# Reshaping an antibody against a TPR repeat protein

The starting design is an antibody Fv that lays its loops across the helices of a TPR repeat-containing protein from Desulfatibacillum aliphaticivorans. All structures and binding outcomes here are computed, not measured.

Target: MLGKFDQAEPLYKRAMQITEKTYGRNNPNTANVLFNTGLLCYSRKEYKKAVELVAEATDIMEKTLGADHPETIRYKDNLKNLRKMMD

Starting design: VH: QVQLVQSGAEVKKPGSSVKVSCKASGGTFSNYKISWVRQAPGQGLEWMGGILPKFRATNYAQKFQGRVTITADESTSTAYMELSSLRSEDTAVYYCARLRGGLDDLLGYFTASFGIWGQGTTVTVSS VL: QSALTQPASVSASPGQSITISCTGTSSDVVFFDYASWYQQHPGKAPKLLIFDVSKRPSGVSHRFSGSKSGNTASLTISGLQAEDEADYYCASADSEFRGVFGTGTKVTVL

This is the structural model for those sequences.
């Protein structure tokens, strides 16, 4: 398990580099990569970093698709749940 | 052993919707991404989208964005794929598949390694 | 563009070895070091043969092996048998964690 997490991190950094270069920072595709990177952090019990990444992803979704968009609402729900786990 | 059992064959008219179910048994559900893959007659495999039930986190192929909705019910260990505005080109066998790894194996979660497949659901769209 | 390129067909006689290629571009395939291969007989669901380029799930014959060089993954079937006649697909994921399948290869045992 530990070795698999270490192997995964460089791949997610590479995916983020490619996605940001392709679509720019303010794009739902970029938000998706940030969200999935947050899930990686969650699985490593890095809850503060997970919240930071999912919060950034949610902000991008609000600015691009709007607060009432179903995907934005789903990101907000996940962010709320992650914040509870920090308590 | 984990098994995926899908709902039965459907015959639909153009313009309607179809909702296919995929029930997981014999193992954990919420931590494993369930994907939907279709195959038109004589054609190859086409990934449509997937869901991680624990976070209700979805991802869709660009081709199907706006027409496909993938959901999951943790209480019944069942994933659903709904495809709307059906056309004759949507005639295909629709498979659900579970990734080999879940949240506790992130390499398996974030790669396309489909270890377990449902039996397929034939959807025929004809006028 | 979003598909991984495979030869349309490959054929050989029983006992021979064949190799199926699967080629992507760097922009379409971020996780190609984790490519997988599937066997599909007519009317059946696909079956996972190889994951992470070269690893076999329990129960898969050692006659199936995988490798990678650059942006090309390869599946080798040694000691070809009649039941190996099927369609074969590679798969990977793009930078947004979307699944990407190869175009498929029909293997014919002569």
């Amino acid at each position: 398990m530990l070795g698999k997490f270490d192997q995964a991190e460089p791949l997610y950094k590479r995916a983020m580099q490619i996605t940001e270069k392709t679509y720019g920072r303010n794009n739902p595709n970029t938000a998706n990569v940030l969200f999935n990177t947050g899930l990686l952090c969650y699985s490593r019990k890095e809850y503060k970093k997970a919240v930071e990444l999912v919060a950034e992803a949610t902000d991008i979704m609000e600015k691009t698709l709007g607060a009432d968009h179903p995907e934005t609402i789903r990101y907000k729900d996940n962010l709320k749940n992650l914040r509870k786990m920090m308590d | 052993q984990v098994q995926l059992v899908q709902s039965g064959a459907e015959v639909k008219k153009p313009g309607s919707s179809v909702k296919v179910s995929c029930k997981a048994s014999g193992g954990t559900f919420s931590n494993y991404k369930i994907s939907w893959v279709r195959q038109a007659p004589g054609q190859g495999l086409e990934w449509m989208g997937g869901i991680l039930p624990k976070f209700r986190a979805t991802n869709y192929a660009q081709k199907f964005q706006g027409r496909v909705t993938i959901t999951a019910d943790e209480s019944t260990s069942t994933a659903y794929m709904e495809l709307s505005s059906l056309r004759s080109e949507d005639t295909a066998v629709y498979y659900c598949a579970r990734l080999r790894g879940g949240l506790d194996d992130l390499l398996g979660y974030f790669t396309a390694s489909f270890g377990i497949w449902g039996q397929g659901t034939t959807v025929t769209v004809s006028s | 563009q979003s598909a991984l390129t495979q030869p349309a067909s490959v054929s050989a006689s029983p006992g021979q070895s064949i190799t199926i290629s699967c080629t992507g571009t760097s922009s379409d395939v971020v996780f190609f070091d984790y490519a997988s291969w599937y066997q599909q007989h007519p009317g059946k669901a696909p079956k996972l043969l190889i994951f992470d380029v070269s690893k076999r799930p329990s129960g898969v014959s050692h006659r199936f092996s995988g490798s990678k060089s650059g942006n090309t993954a390869s599946l080798t079937i040694s000691g070809l048998q009649a039941e190996d006649e099927a369609d074969y697909y590679c798969a990977s994921a793009d930078s947004e964690f979307r699944g990407v399948f190869g175009t498929g290869t029909k293997v014919t045992v002569l």

Numbering is sequential along each chain. Antibody residues are marked heavy or light, and unmarked residues belong to the target.

Heavy F55 rests against L39, Y42, N78 and L82, while heavy L106 and L107 reach the target's N-terminal region. Light F31 and Y34 cover L11, light S95 meets A15 and I18, and light F97 lies against Y12, V33 and N36. Each step is compared with the current lead, initially this design.

1. What does heavy F55Y do? Predicted affinity decreases sharply. The phenylalanine in CDR-H2 sits between L39, Y42, N78 and L82, a largely nonpolar patch that may not accommodate an added hydroxyl. The variant has no reliable placement on the target.

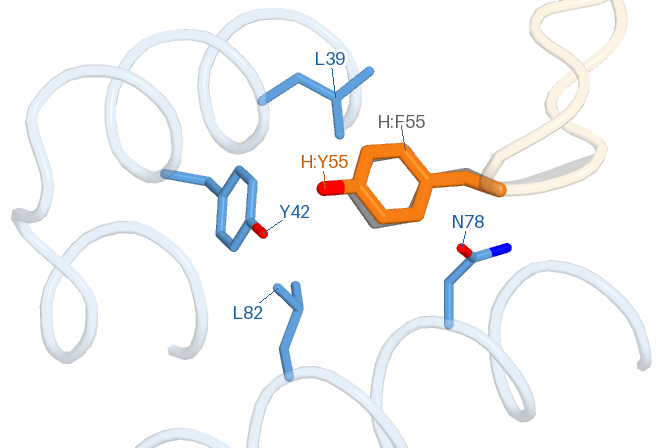
Heavy F55Y, overlaid on the earlier pose near L39, Y42, N78 and L82, with the old side chain gray, the new one orange and target residues blue. Dashes in these pictures mark polar contacts in a single prediction; the text goes by what most predictions agree on, which may be fewer bonds.

2. How does light Y34L fare? The prediction is essentially unchanged, and the current lead stays. Tyrosine and leucine both lean on L11, suggesting that either supplies enough nonpolar surface.

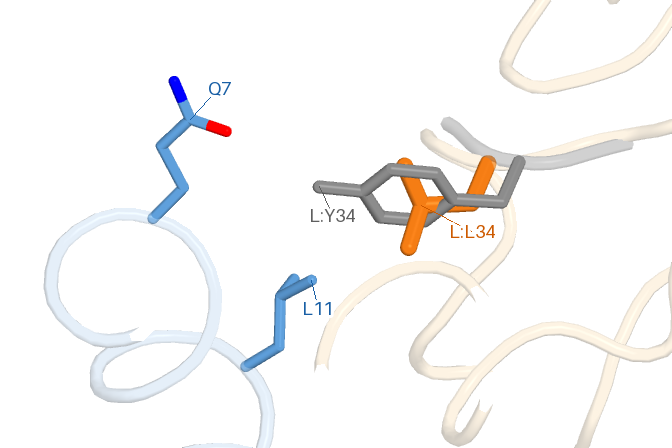
Light Y34L beside target Q7 and L11.

3. What about heavy L52R? It comes out far behind in the prediction. The leucine only grazes L39, but with arginine the complex becomes uncertain. A long, charged side chain probably fits poorly beside that hydrophobic residue.

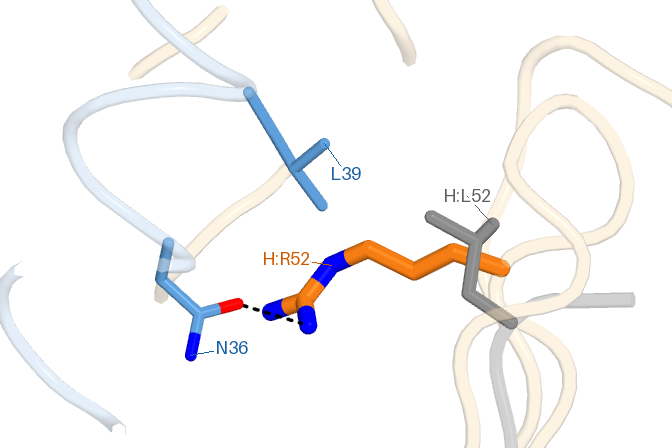
Heavy L52R near target N36 and L39.

4. What follows from reversing a charge with heavy D104R? The predicted effect is negative. The aspartate in CDR-H3 merely brushes M1 and the variant cannot be placed with confidence, so the contacts do not explain the loss.

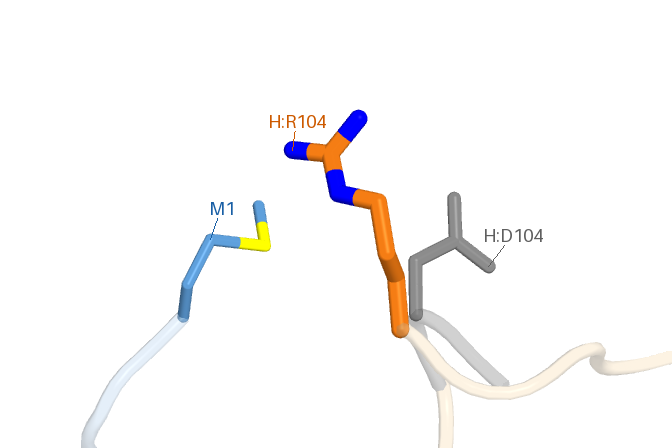
Heavy D104R with target M1.

5. How does heavy F55H/L106V/Y109M compare? Predicted affinity decreases steeply, and no dependable pose emerges. The swaps put a more polar ring at the L39 patch, shorten a leucine that meets F5, L40 and S43, and replace a tyrosine skimming N36 and L39. Any of them could contribute.

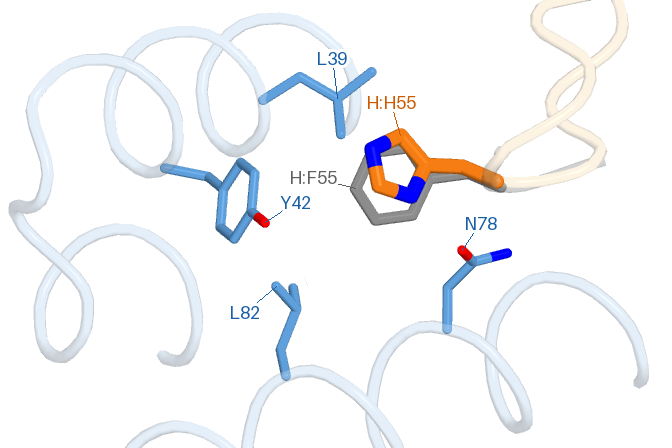
Heavy F55H, overlaid on the earlier pose among target L39, Y42, N78 and L82.

6. What happens with heavy L103I/D104N plus light F31V? The trio comes out behind in the prediction, its placement unresolved. The original heavy residues only graze S43 and M1, whereas light F31 rests on L11. Valine may cover that leucine less well, but its effect is not isolated.

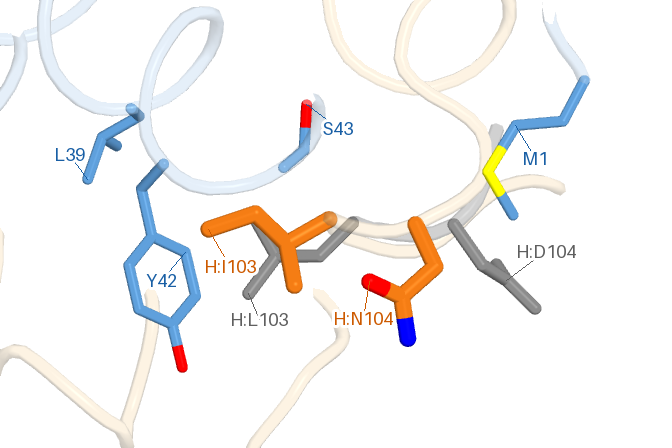
Heavy L103I/D104N near target M1, L39, Y42 and S43.

7. And heavy T58D/D104L with light F97I? The predicted effect is strongly negative. Heavy T58 hydrogen-bonds to E71, which could repel an aspartate, and light F97 spreads its ring over Y12, V33 and N36. Without a trustworthy model of the variant, the cause stays open.

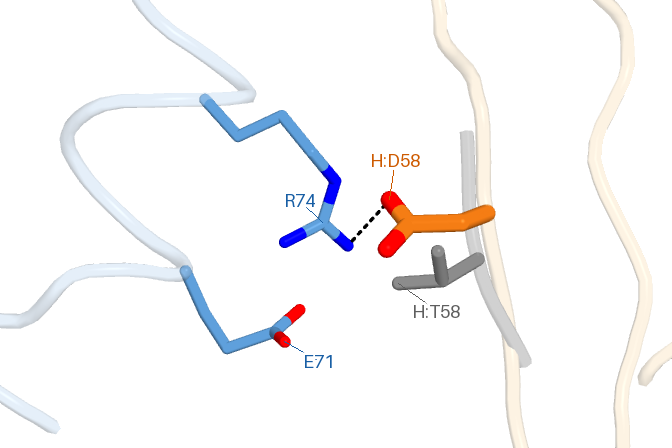
Heavy T58D beside target E71 and R74.

8. Where does heavy F55Q/L106M with light R98T land? Far behind in the prediction, with no settled binding mode. It removes the ring at the L39 patch, alters the side chain against F5 and L40, and drops an arginine that hydrogen-bonds to N29. The result fits a need for heavy F55 without singling it out.

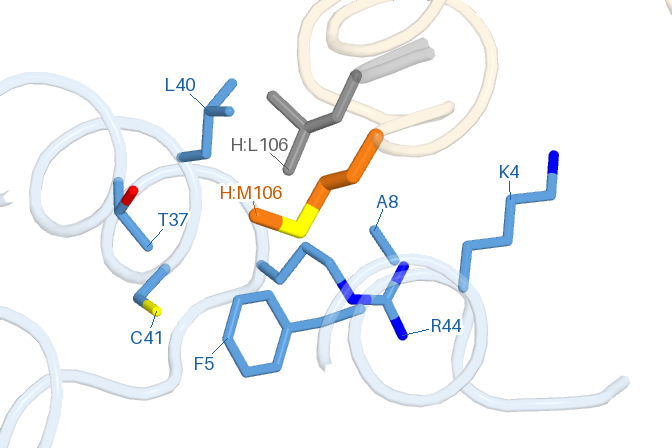
Heavy L106M among target K4, F5, A8, T37, L40, C41 and R44.

9. What comes of light S95G? Predicted affinity decreases greatly, and the pose becomes unreliable. The serine in CDR-L3 nestles against A15 and I18. Glycine has no side chain to fill that space and may also loosen the loop.

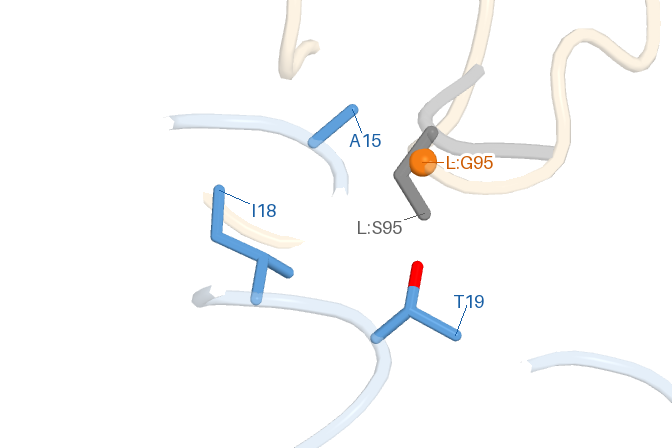
Light S95G facing target A15, I18 and T19.

10. How does heavy D104L do alone? It comes out behind in the prediction, with no clear placement. As in step 4, aspartate is preferred, although its faint contact with M1 does not reveal why.

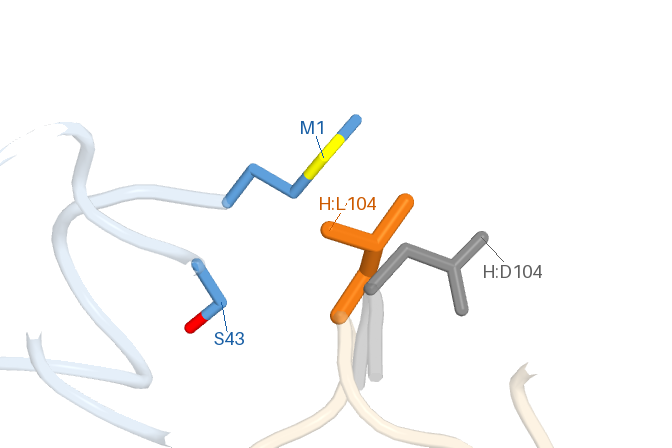
Heavy D104L near target M1 and S43.

11. What does heavy L106S/L107R/Y109F bring? Predicted affinity increases, and this becomes the current lead. Heavy S106 gives up the leucine's packing and just brushes S43 and R44, while heavy R107 meets F5 instead of K4, Q7 and A8. Heavy F109 settles onto L39 and L40, where the tyrosine only skimmed N36 and L39. The antibody shifts, bringing heavy K54 and F55 onto M85 and breaking heavy T58's bond to E71. A ring without a hydroxyl plausibly suits those leucines, but the credit belongs to the whole set.

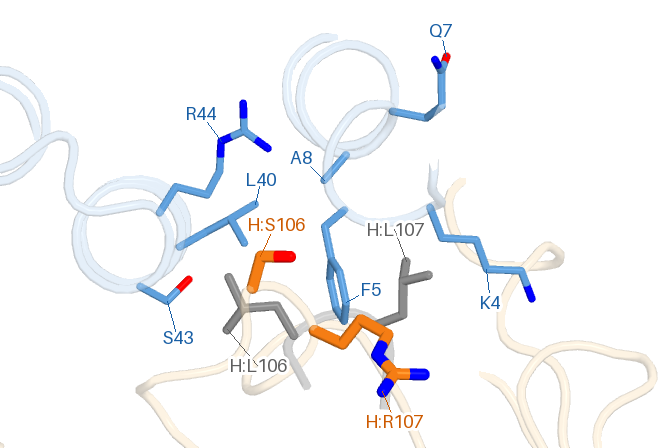
Heavy L106S/L107R with target K4, F5, Q7, A8, L40, S43 and R44.

12. What is the effect of heavy R56E? It is strongly negative in the prediction. The arginine forms a salt bridge with D77 and a backbone hydrogen bond with R74. Glutamate keeps neither and is probably repelled by D77. The pose moves, and heavy K54 and F55 leave M85.

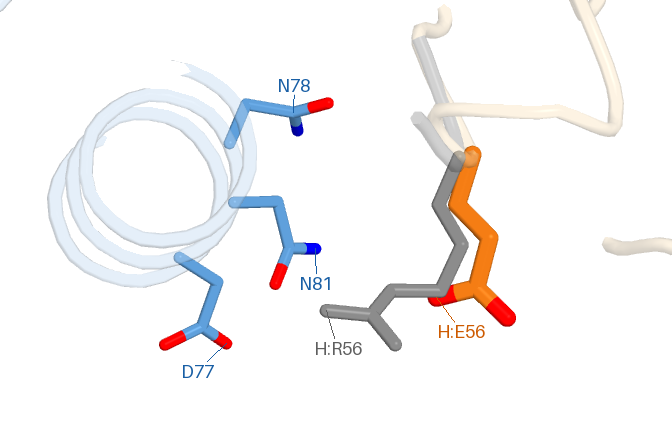
Heavy R56E near target D77, N78 and N81.

13. How about heavy N59A? It comes out far behind in the prediction, and its position on the target is uncertain. The asparagine hydrogen-bonds to N32. Alanine's methyl cannot, which suggests that this polar link helps hold the antibody in place.

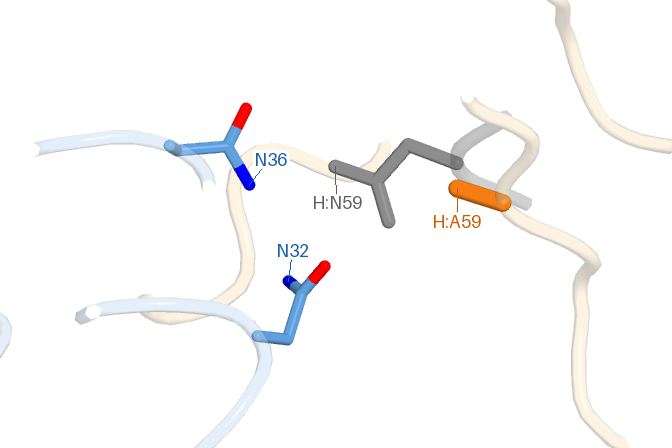
Heavy N59A beside target N32 and N36.

14. What changes with heavy A57F? The predicted effect is positive, and the swap is carried forward. Alanine reaches only F35, whereas phenylalanine spans N32, F35, N36 and Y75, apparently filling unused room along the helices. Heavy T58 also gains a backbone hydrogen bond with N32, and heavy F55 picks up F35 while losing L82.

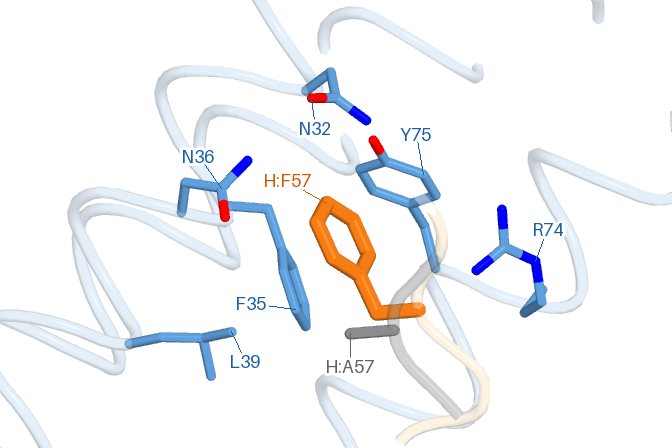
Heavy A57F among target N32, F35, N36, L39, R74 and Y75.

15. How does light S95A turn out? It comes out ahead in the prediction and joins the current lead. Alanine touches A15 and I18 just as serine does, and its methyl probably suits these nonpolar neighbours better than a hydroxyl. Elsewhere, heavy F55 regains L82.

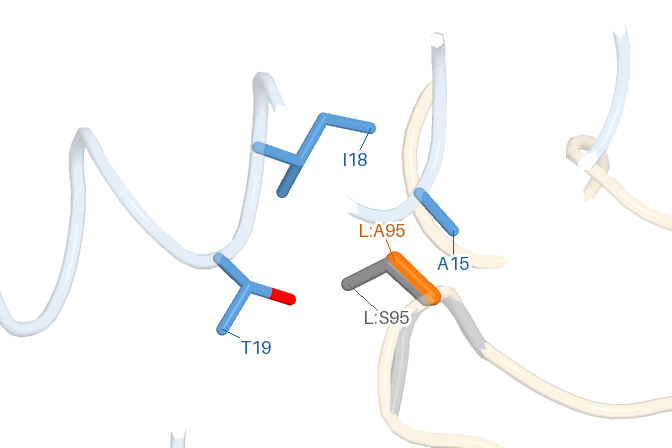
Light S95A facing target A15, I18 and T19.

16. What do heavy L99N/G102S and light E96Q do together? Predicted affinity stays about level, so they are not kept. Neither heavy position holds a steady contact before or after. Light Q96 hydrogen-bonds to T19 instead of Y23 while still lying against Y23. Heavy K54 and F55 trade M85 for Y42, so gains and losses may cancel.

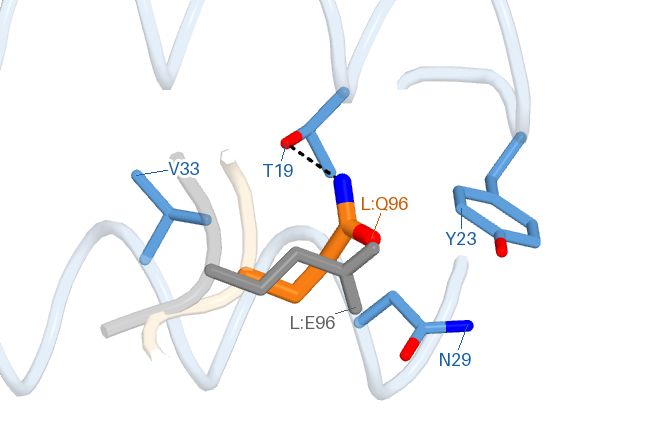
Light E96Q near target T19, Y23, N29 and V33.

17. What about heavy D104E with light F31Y/A95D? Predicted affinity decreases markedly. Heavy E104 grazes S43, where the aspartate had no steady partner, and light Y31 hydrogen-bonds to the L11 backbone but loses A15. Light D95 scarcely reaches A15 and I18, and heavy-chain hydrogen bonds to N32 and N36 disappear. A charge at that small nonpolar site is a plausible cause, though these swaps are only tested together.

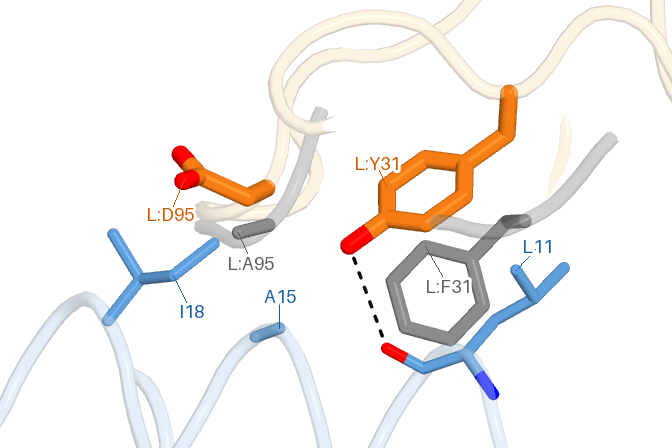
Light F31Y/A95D with target L11, A15 and I18.

The best design is the one from step 15, carrying heavy A57F/L106S/L107R/Y109F and light S95A. It comes out far ahead of the start in the prediction, with a confidently modelled interface.

Final design: VH: QVQLVQSGAEVKKPGSSVKVSCKASGGTFSNYKISWVRQAPGQGLEWMGGILPKFRFTNYAQKFQGRVTITADESTSTAYMELSSLRSEDTAVYYCARLRGGLDDSRGFFTASFGIWGQGTTVTVSS VL: QSALTQPASVSASPGQSITISCTGTSSDVVFFDYASWYQQHPGKAPKLLIFDVSKRPSGVSHRFSGSKSGNTASLTISGLQAEDEADYYCASADAEFRGVFGTGTKVTVL

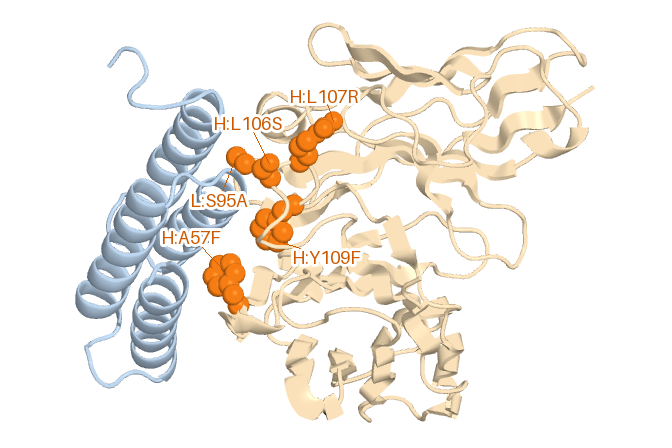
The final complex, with the target pale blue, the antibody pale orange and side chains that differ from the start as orange spheres.

So what does this target want? The predictions favor nonpolar rings around F35 and L39. Heavy F55 reaches from there to L82 and M85, and heavy F57 covers N32, F35 and N36. Heavy F109 joins them at L39, though it is supported only as a package with heavy S106 and R107. Beside this patch, the predictions favor matched polar partners: an amide at heavy 59 for N32 and N36, and a positive charge at heavy 56, near D77.

On the light chain, they favor a small nonpolar side chain at light 95 against A15 and I18, and hydrophobic cover for L11, where light 34 accepts tyrosine or leucine. They argue against a more polar side chain at heavy 55, arginine at heavy 52, glutamate at heavy 56, alanine at heavy 59, arginine or leucine at heavy 104, and glycine or, less certainly, aspartate at light 95.